# Shaping a minibinder against AphA

The binder covers an arginine-rich surface of AphA, a PadR family transcriptional regulator from Pseudonocardiaceae, where charged side chains surround a nonpolar patch of tryptophan, isoleucine, proline and leucine. The 67-residue minibinder meets it with two helices and their connecting loop.

Target sequence: MLALLREESRHGFAIAALTAADGPLGQVWRIPRPLIYRALSRLEPAGLIEPLAVESGAGPQRTVYALTDSGREAVDEWLRQPSEHVRQLRSDLLMKLALLDRRGLDPRGLLRDQRAVLEPIVAALAADRKRQEDFDAVLLAWRHTNAGAALQFVDDLLAEASGGAGGQCHVDRPARRRSQDGG

Starting binder: SPEAEAMEAELEEYYAELAEYIEQIRDEYAEDPPEDAEEELAEEIRLSEEGFNEFKEKYLRRIERAR

A model of the two together, with the target as the first chain:
Amino acid sequence: MLALLREESRHGFAIAALTAADGPLGQVWRIPRPLIYRALSRLEPAGLIEPLAVESGAGPQRTVYALTDSGREAVDEWLRQPSEHVRQLRSDLLMKLALLDRRGLDPRGLLRDQRAVLEPIVAALAADRKRQEDFDAVLLAWRHTNAGAALQFVDDLLAEASGGAGGQCHVDRPARRRSQDGG
Amino acid sequence: SPEAEAMEAELEEYYAELAEYIEQIRDEYAEDPPEDAEEELAEEIRLSEEGFNEFKEKYLRRIERAR
């Protein structure tokens, strides 16, 4: 929410359009307009946004919001924070990556920090998997596999950001660190 | 009033948007279920519905004033 205001001052209605199903961010994560409007009503008293104008016309009134200095700081801090959980990658990490891309900002700092969060999660699941038996081991194998895929995704993006555009594959892609035997 | 009728039609769009959002959450949990996925999913849906209902209650009062 705040990150969209960082790009430029926007109407609440225009912010909703950006996250609509057919908007620029709709392929990443769609947010209902009522929840956006509710968030704006909470962010203003918190001192993170301020109204610039209320536009009147033939249709409903629209408020234009801008970030305060505190709002800008909060957005920049938020964009640097990795997701704490694997399930948040779409609603949090992918959204942050999309917002960094729209601003032309380097994602590598975020990606390295995200990797550092995912590595111990994958390691803990691998260790727990070895200690469990029966169906509990199957469930942990499922979770370990999904966490490993998230880590692989981050590593692939880091390699792309460091290596440049496609067409760099002139040889079989170098394996990220040797995978463990068997899955 | 025409104003109130337009707001009522917009409210139906808001419900459709919430339903789509809840399906996004369900899909996210299906792709990466946590250990207690049922409880976490239900709580996230409840919080989303609670936020929507907070907006809706205020919006309904605005509709009444437009009548």

However believable they seem, all structures and binding effects here are computed, not measured. Each mutant is compared with the template, the best design up to that point.

## The loop and its flanking helices

What does P34E do in the binder's loop? The modelled interaction gets stronger, and this mutant becomes the template. The proline rests against target R87, whereas the glutamate reaches target I121 and hydrogen-bonds to H85 and the V86 backbone. Binder D32 and P33 also change contacts, so the gain may come from freeing the loop of a rigid proline.

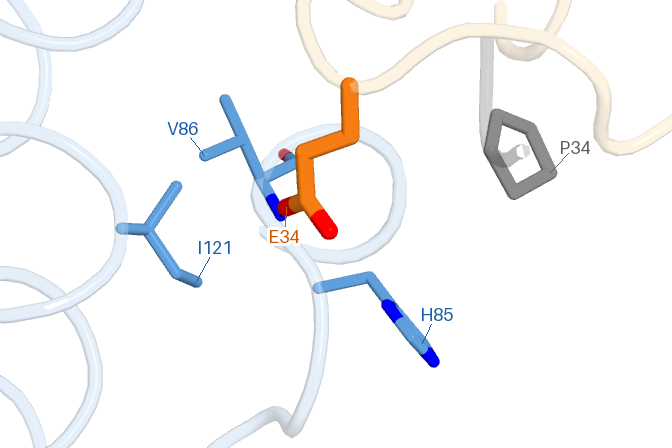
P34E near target H85, V86 and I121, with the old binder laid onto the new pose (old side chain gray, new orange, target residues blue). In every panel, a dashed line is a polar contact in that particular model; the description keeps to bonds found in a majority of the models.

How does the binder respond to E17N with P33V? Predicted binding becomes far weaker, and neither mutation is kept. In the template, E17 on helix 1 holds target R33 by a salt bridge and a backbone hydrogen bond, while binder P33 nestles against target V86, R143, N146 and A147. The mutant cannot be placed reliably, so the shorter, uncharged asparagine and the altered loop both remain suspects.

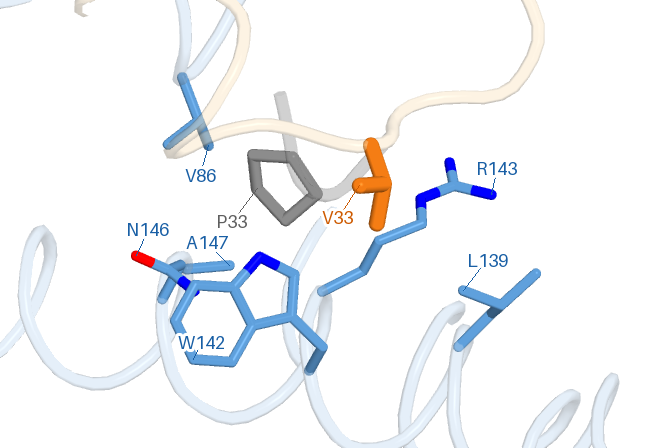
P33V with target V86, L139, W142, R143, N146 and A147.

Does S48A on helix 2 make a difference? The modelled interaction stays about the same, and the template keeps serine. Both side chains only graze target L35, which suggests that the hydroxyl adds little to the interface.

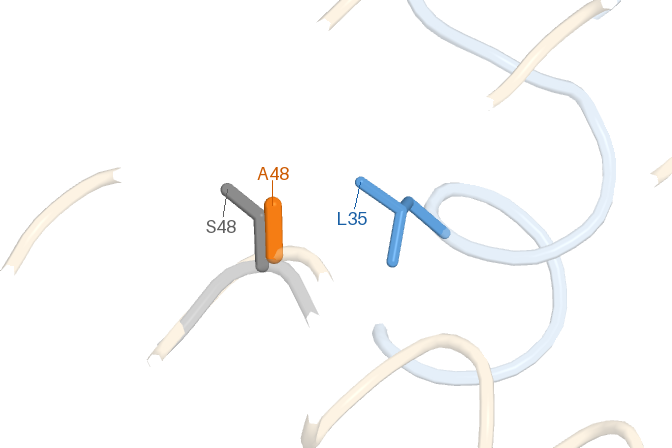
S48A beside target L35.

## Helix 1 opposite target W29 and R30

What comes of Q24D? Computed binding is essentially unchanged, and the mutation is not adopted. Binder Q24 lies against target W29 and R30 and hydrogen-bonds to the R30 backbone. The shorter aspartate retains only W29, so the link to R30 appears dispensable.

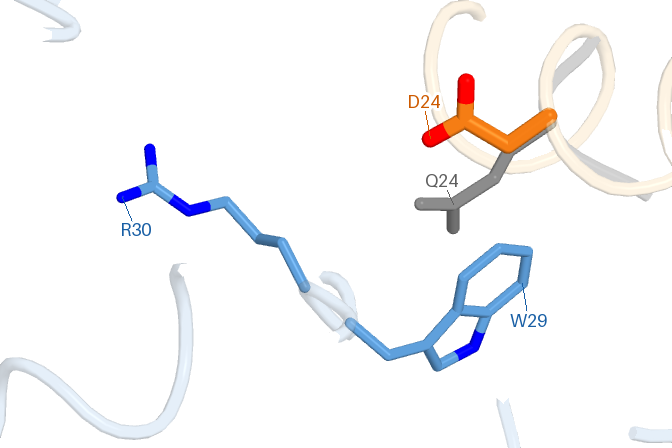
Q24D with target W29 and R30.

And Q24Y, at the same position? The modelled interaction gets much weaker, so glutamine stays. Like aspartate, tyrosine retains only target W29, so losing R30 is an unlikely explanation. The bulky ring may instead disturb its neighbors: binder Y21 parts from target I31, and binder I25 from target W29.

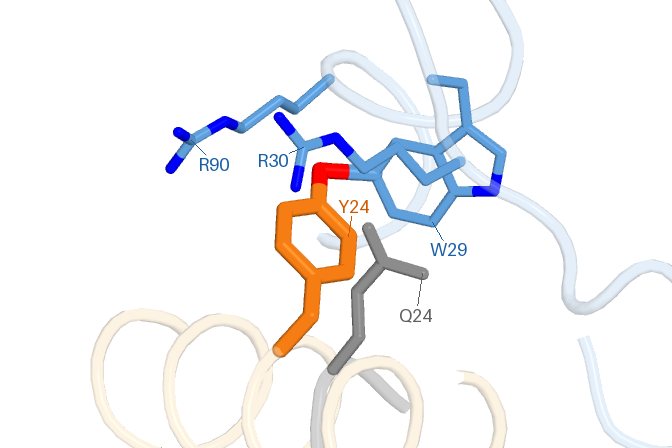
Q24Y with target W29, R30 and R90.

## Across the helices and the loop

What happens when E31L is paired with G51E? The predicted interaction strengthens, and both enter the template. Binder G51 on helix 2 hardly reaches the target, but glutamate there leans on target L35 and forms salt bridges with R38 and R42. On helix 1, binder E31 has no lasting contact, and leucine only brushes target V86 and N146. Charge pairing is the likelier source of the gain, though the mutations are not tested separately.

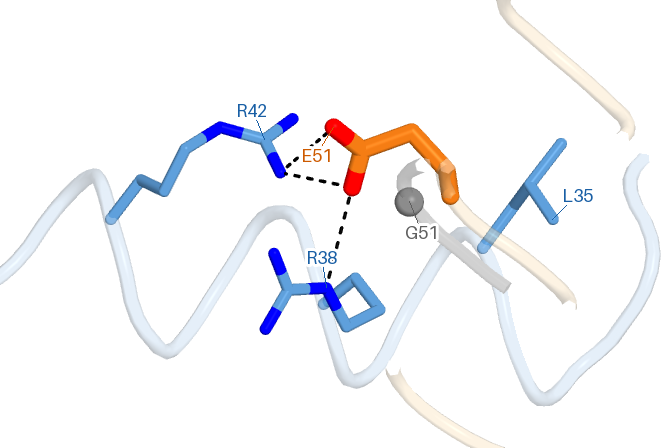
G51E with target L35, R38 and R42.

How do Q24W and P33Y fare together? They weaken the modelled interaction greatly and are dropped. Tryptophan touches target W29, R30 and R90 but lacks glutamine's hydrogen bond. Tyrosine keeps target R143 while trading proline's V86, L125 and A147 for L139. Binder Y21 again loses target I31, and binder E28 loses hydrogen bonds to the target's R90 and S91 backbone. Either large ring could be unseating the binder.

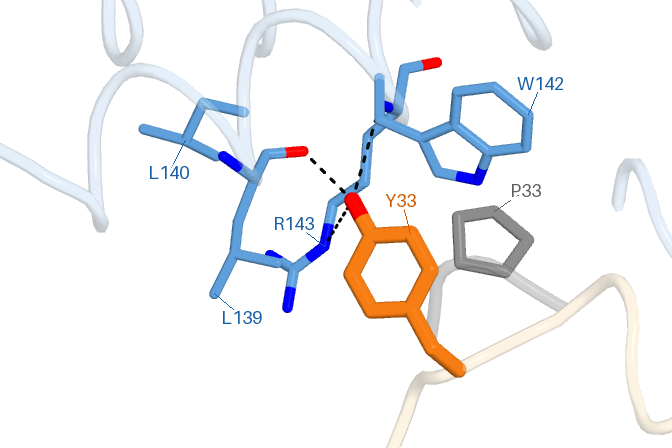
P33Y with target L139, L140, W142 and R143, the old binder laid onto the new pose.

What is the effect of D32E with D36Y? Predicted strength holds roughly level, and the template stands. In the loop, the longer acid preserves the salt bridge to target R87 and moves its backbone hydrogen bond from R87 to V86. On helix 2, tyrosine gives up aspartate's bridge to R87 and finds no stable partner. Other binder acids around that arginine may cushion the loss.

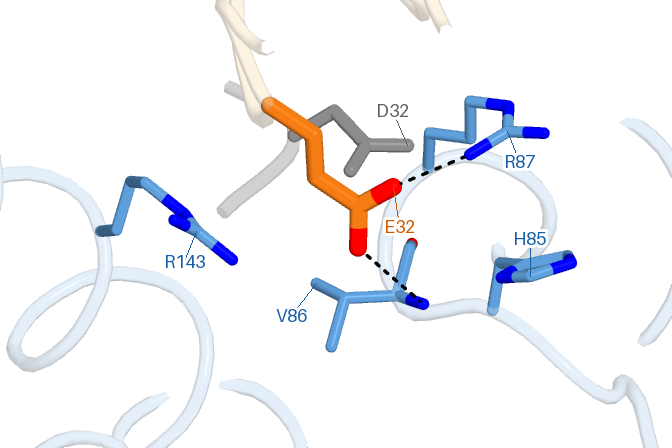
D32E with target H85, V86, R87 and R143.

What follows from L18M and F55G? The result is a far weaker modelled interaction, with no dependable bound structure, and neither is retained. Binder L18 only skims target P32, whereas binder F55 covers target P34, Y37 and R38. Glycine removes that aromatic surface and tends to destabilize helices, making F55G the more plausible cause, although L18M cannot be cleared.

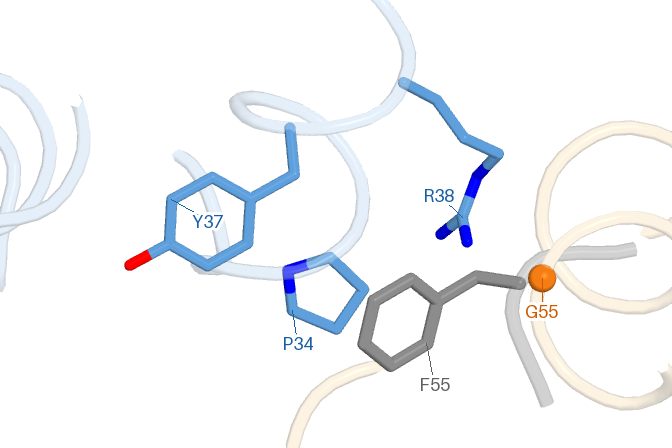
F55G with target P34, Y37 and R38.

## Around target R30

Where does Q24R with D32E lead? The computed interaction gets weaker, and the template is unchanged. Arginine keeps glutamine's contacts with target W29 and R30 but brings a positive charge close to R30. Binder residue 32 exchanges its bonds to target R87 for contact with V86, and binder Y21 loses target I31. Since D32E is tolerated alongside D36Y, repulsion or bulk at position 24 is a reasonable, unproven explanation.

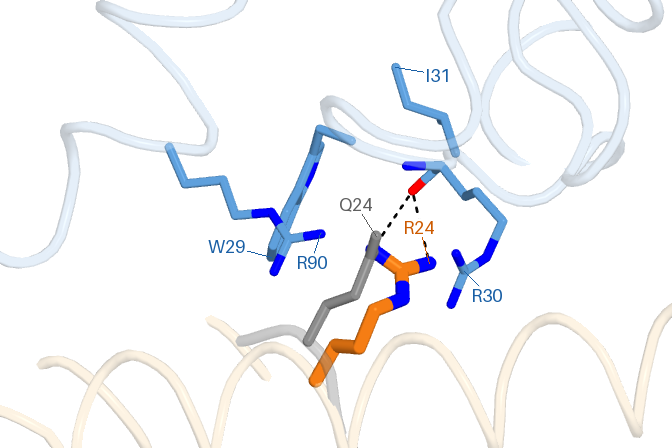
Q24R with target W29, R30, I31 and R90.

What if Q24R comes with Y21E instead? Modelled binding weakens sharply, so the pair is discarded. In the template, binder Y21 spans the target's nonpolar patch of W29, I31, P32 and L35, where a charged glutamate would probably be a poor substitute. No trustworthy pose is available to confirm this, and Q24R may share the blame.

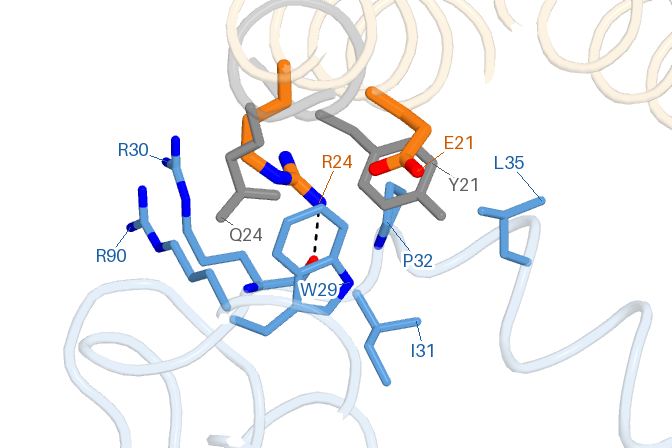
Y21E and Q24R with target W29, R30, I31, P32, L35 and R90.

Does E20Q combined with D32E shift the balance? There is little change in predicted binding, and neither is carried forward. Glutamine at binder position 20 still lies against target R30, without the salt bridge. Binder residue 32 again leaves target R87 for V86, and binder D36 loses its bridge to R87. These ion pairs seem to contribute little, perhaps because water competes for them.

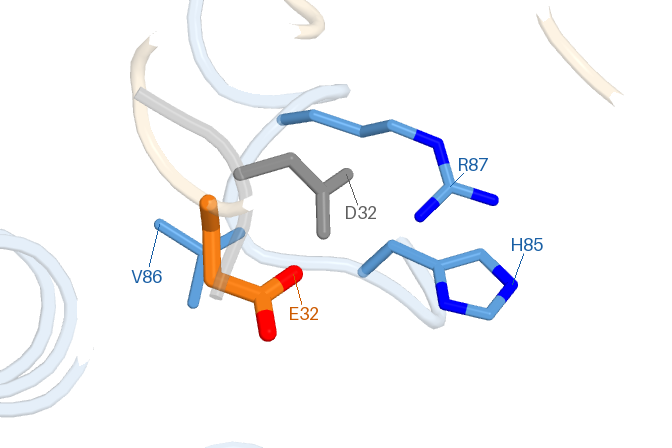
D32E with target H85, V86 and R87.

## Around target R33 and R87

How does the design fare with E10L and E40A? Its modelled interaction grows stronger, making this mutant the new template. On helix 1, a salt bridge to target R33 gives way to a glancing leucine contact. On helix 2, alanine sits against target R87 in place of a bridging glutamate. Binder E28 also gains a hydrogen bond to the target's L89 backbone. Thinning out crowded acids may help, but the contacts do not settle the cause or say which mutation matters.

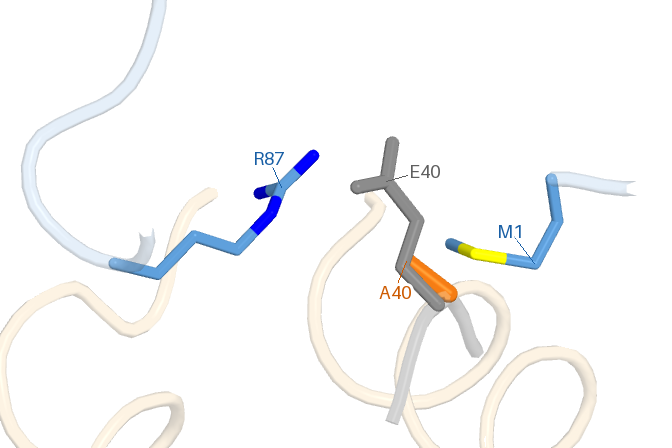
E40A with target M1 and R87.

What does reversing a loop charge with E34K do? It leaves the computed interaction about as strong as before, and the template keeps glutamate. Lysine abandons the hydrogen bond to target H85 and the salt bridge to R87, settling against R143. This tolerance fits the idea that the earlier gain at binder position 34 owes more to removing proline than to adding an acid.

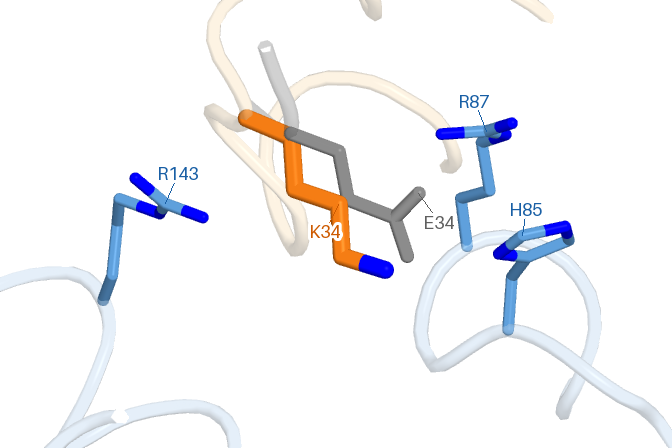
E34K with target H85, R87 and R143.

What about D27E and E28Q on helix 1? A much weaker interaction is predicted, with no well-defined placement, and both are set aside. Binder D27 has no persistent target contact. Binder E28, however, fits among target W29, R87, Q88, R90 and S91, hydrogen-bonding to S91 and the backbone of L89 through S91. Glutamine replaces an acceptor oxygen with a donor group and removes the charge, which could undo that network, though E28Q is not tested alone.

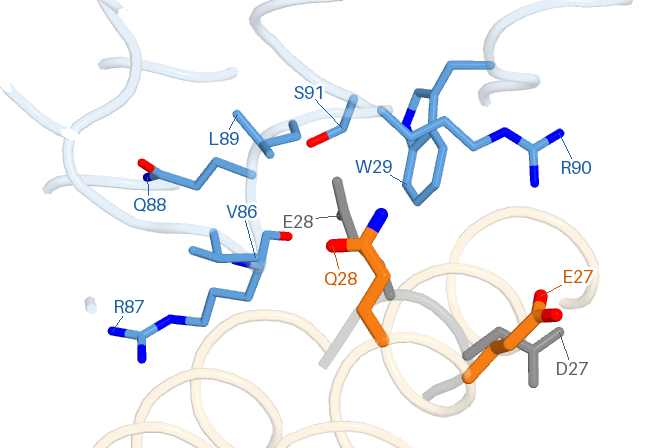
E28Q and D27E with target W29, V86, R87, Q88, L89, R90 and S91, the mutant laid onto the template's pose.

## The interface as a whole

The best design carries E10L, E31L, P34E, E40A and G51E. Its modelled interaction is far stronger than that of the starting binder, and its interface is predicted with confidence.

Final binder: SPEAEAMEALLEEYYAELAEYIEQIRDEYALDPEEDAEEALAEEIRLSEEEFNEFKEKYLRRIERAR

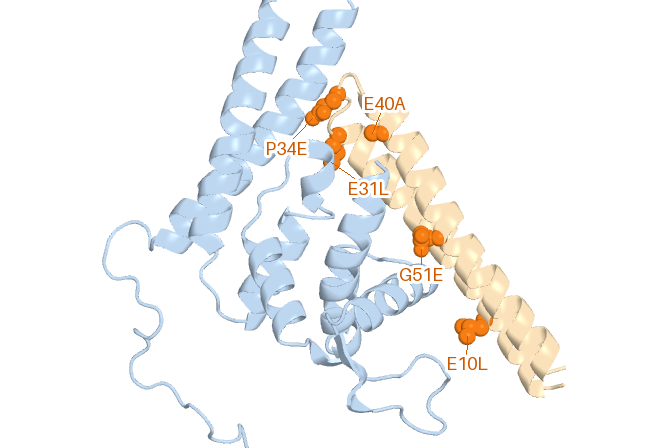
The final complex, with the target pale blue, the binder pale orange and side chains that differ from the start as orange spheres.

What does this target want from a binder? The predictions favor aromatic side chains at binder positions 21 and 55, with Y21 over the target's W29 patch and F55 against target P34 and Y37. They also favor well-placed binder acids: E17 at target R33, E28 at the target backbone from L89 to S91, and E51 at target R38 and R42. These assignments are inferred from contacts and paired mutations.

In the binder's loop, the favored designs keep proline at 33 and replace it at 34, where glutamate and lysine perform similarly. Binder position 24 accepts glutamine or aspartate, while every mutant with an aromatic or arginine there is predicted to bind more weakly. Salt bridges are not all equally valuable, since leucine at 10 and alanine at 40 together outperform the original acids. The models chiefly argue against crowding position 24, stripping away the aromatics at 21 and 55, and neutralizing E17 or E28.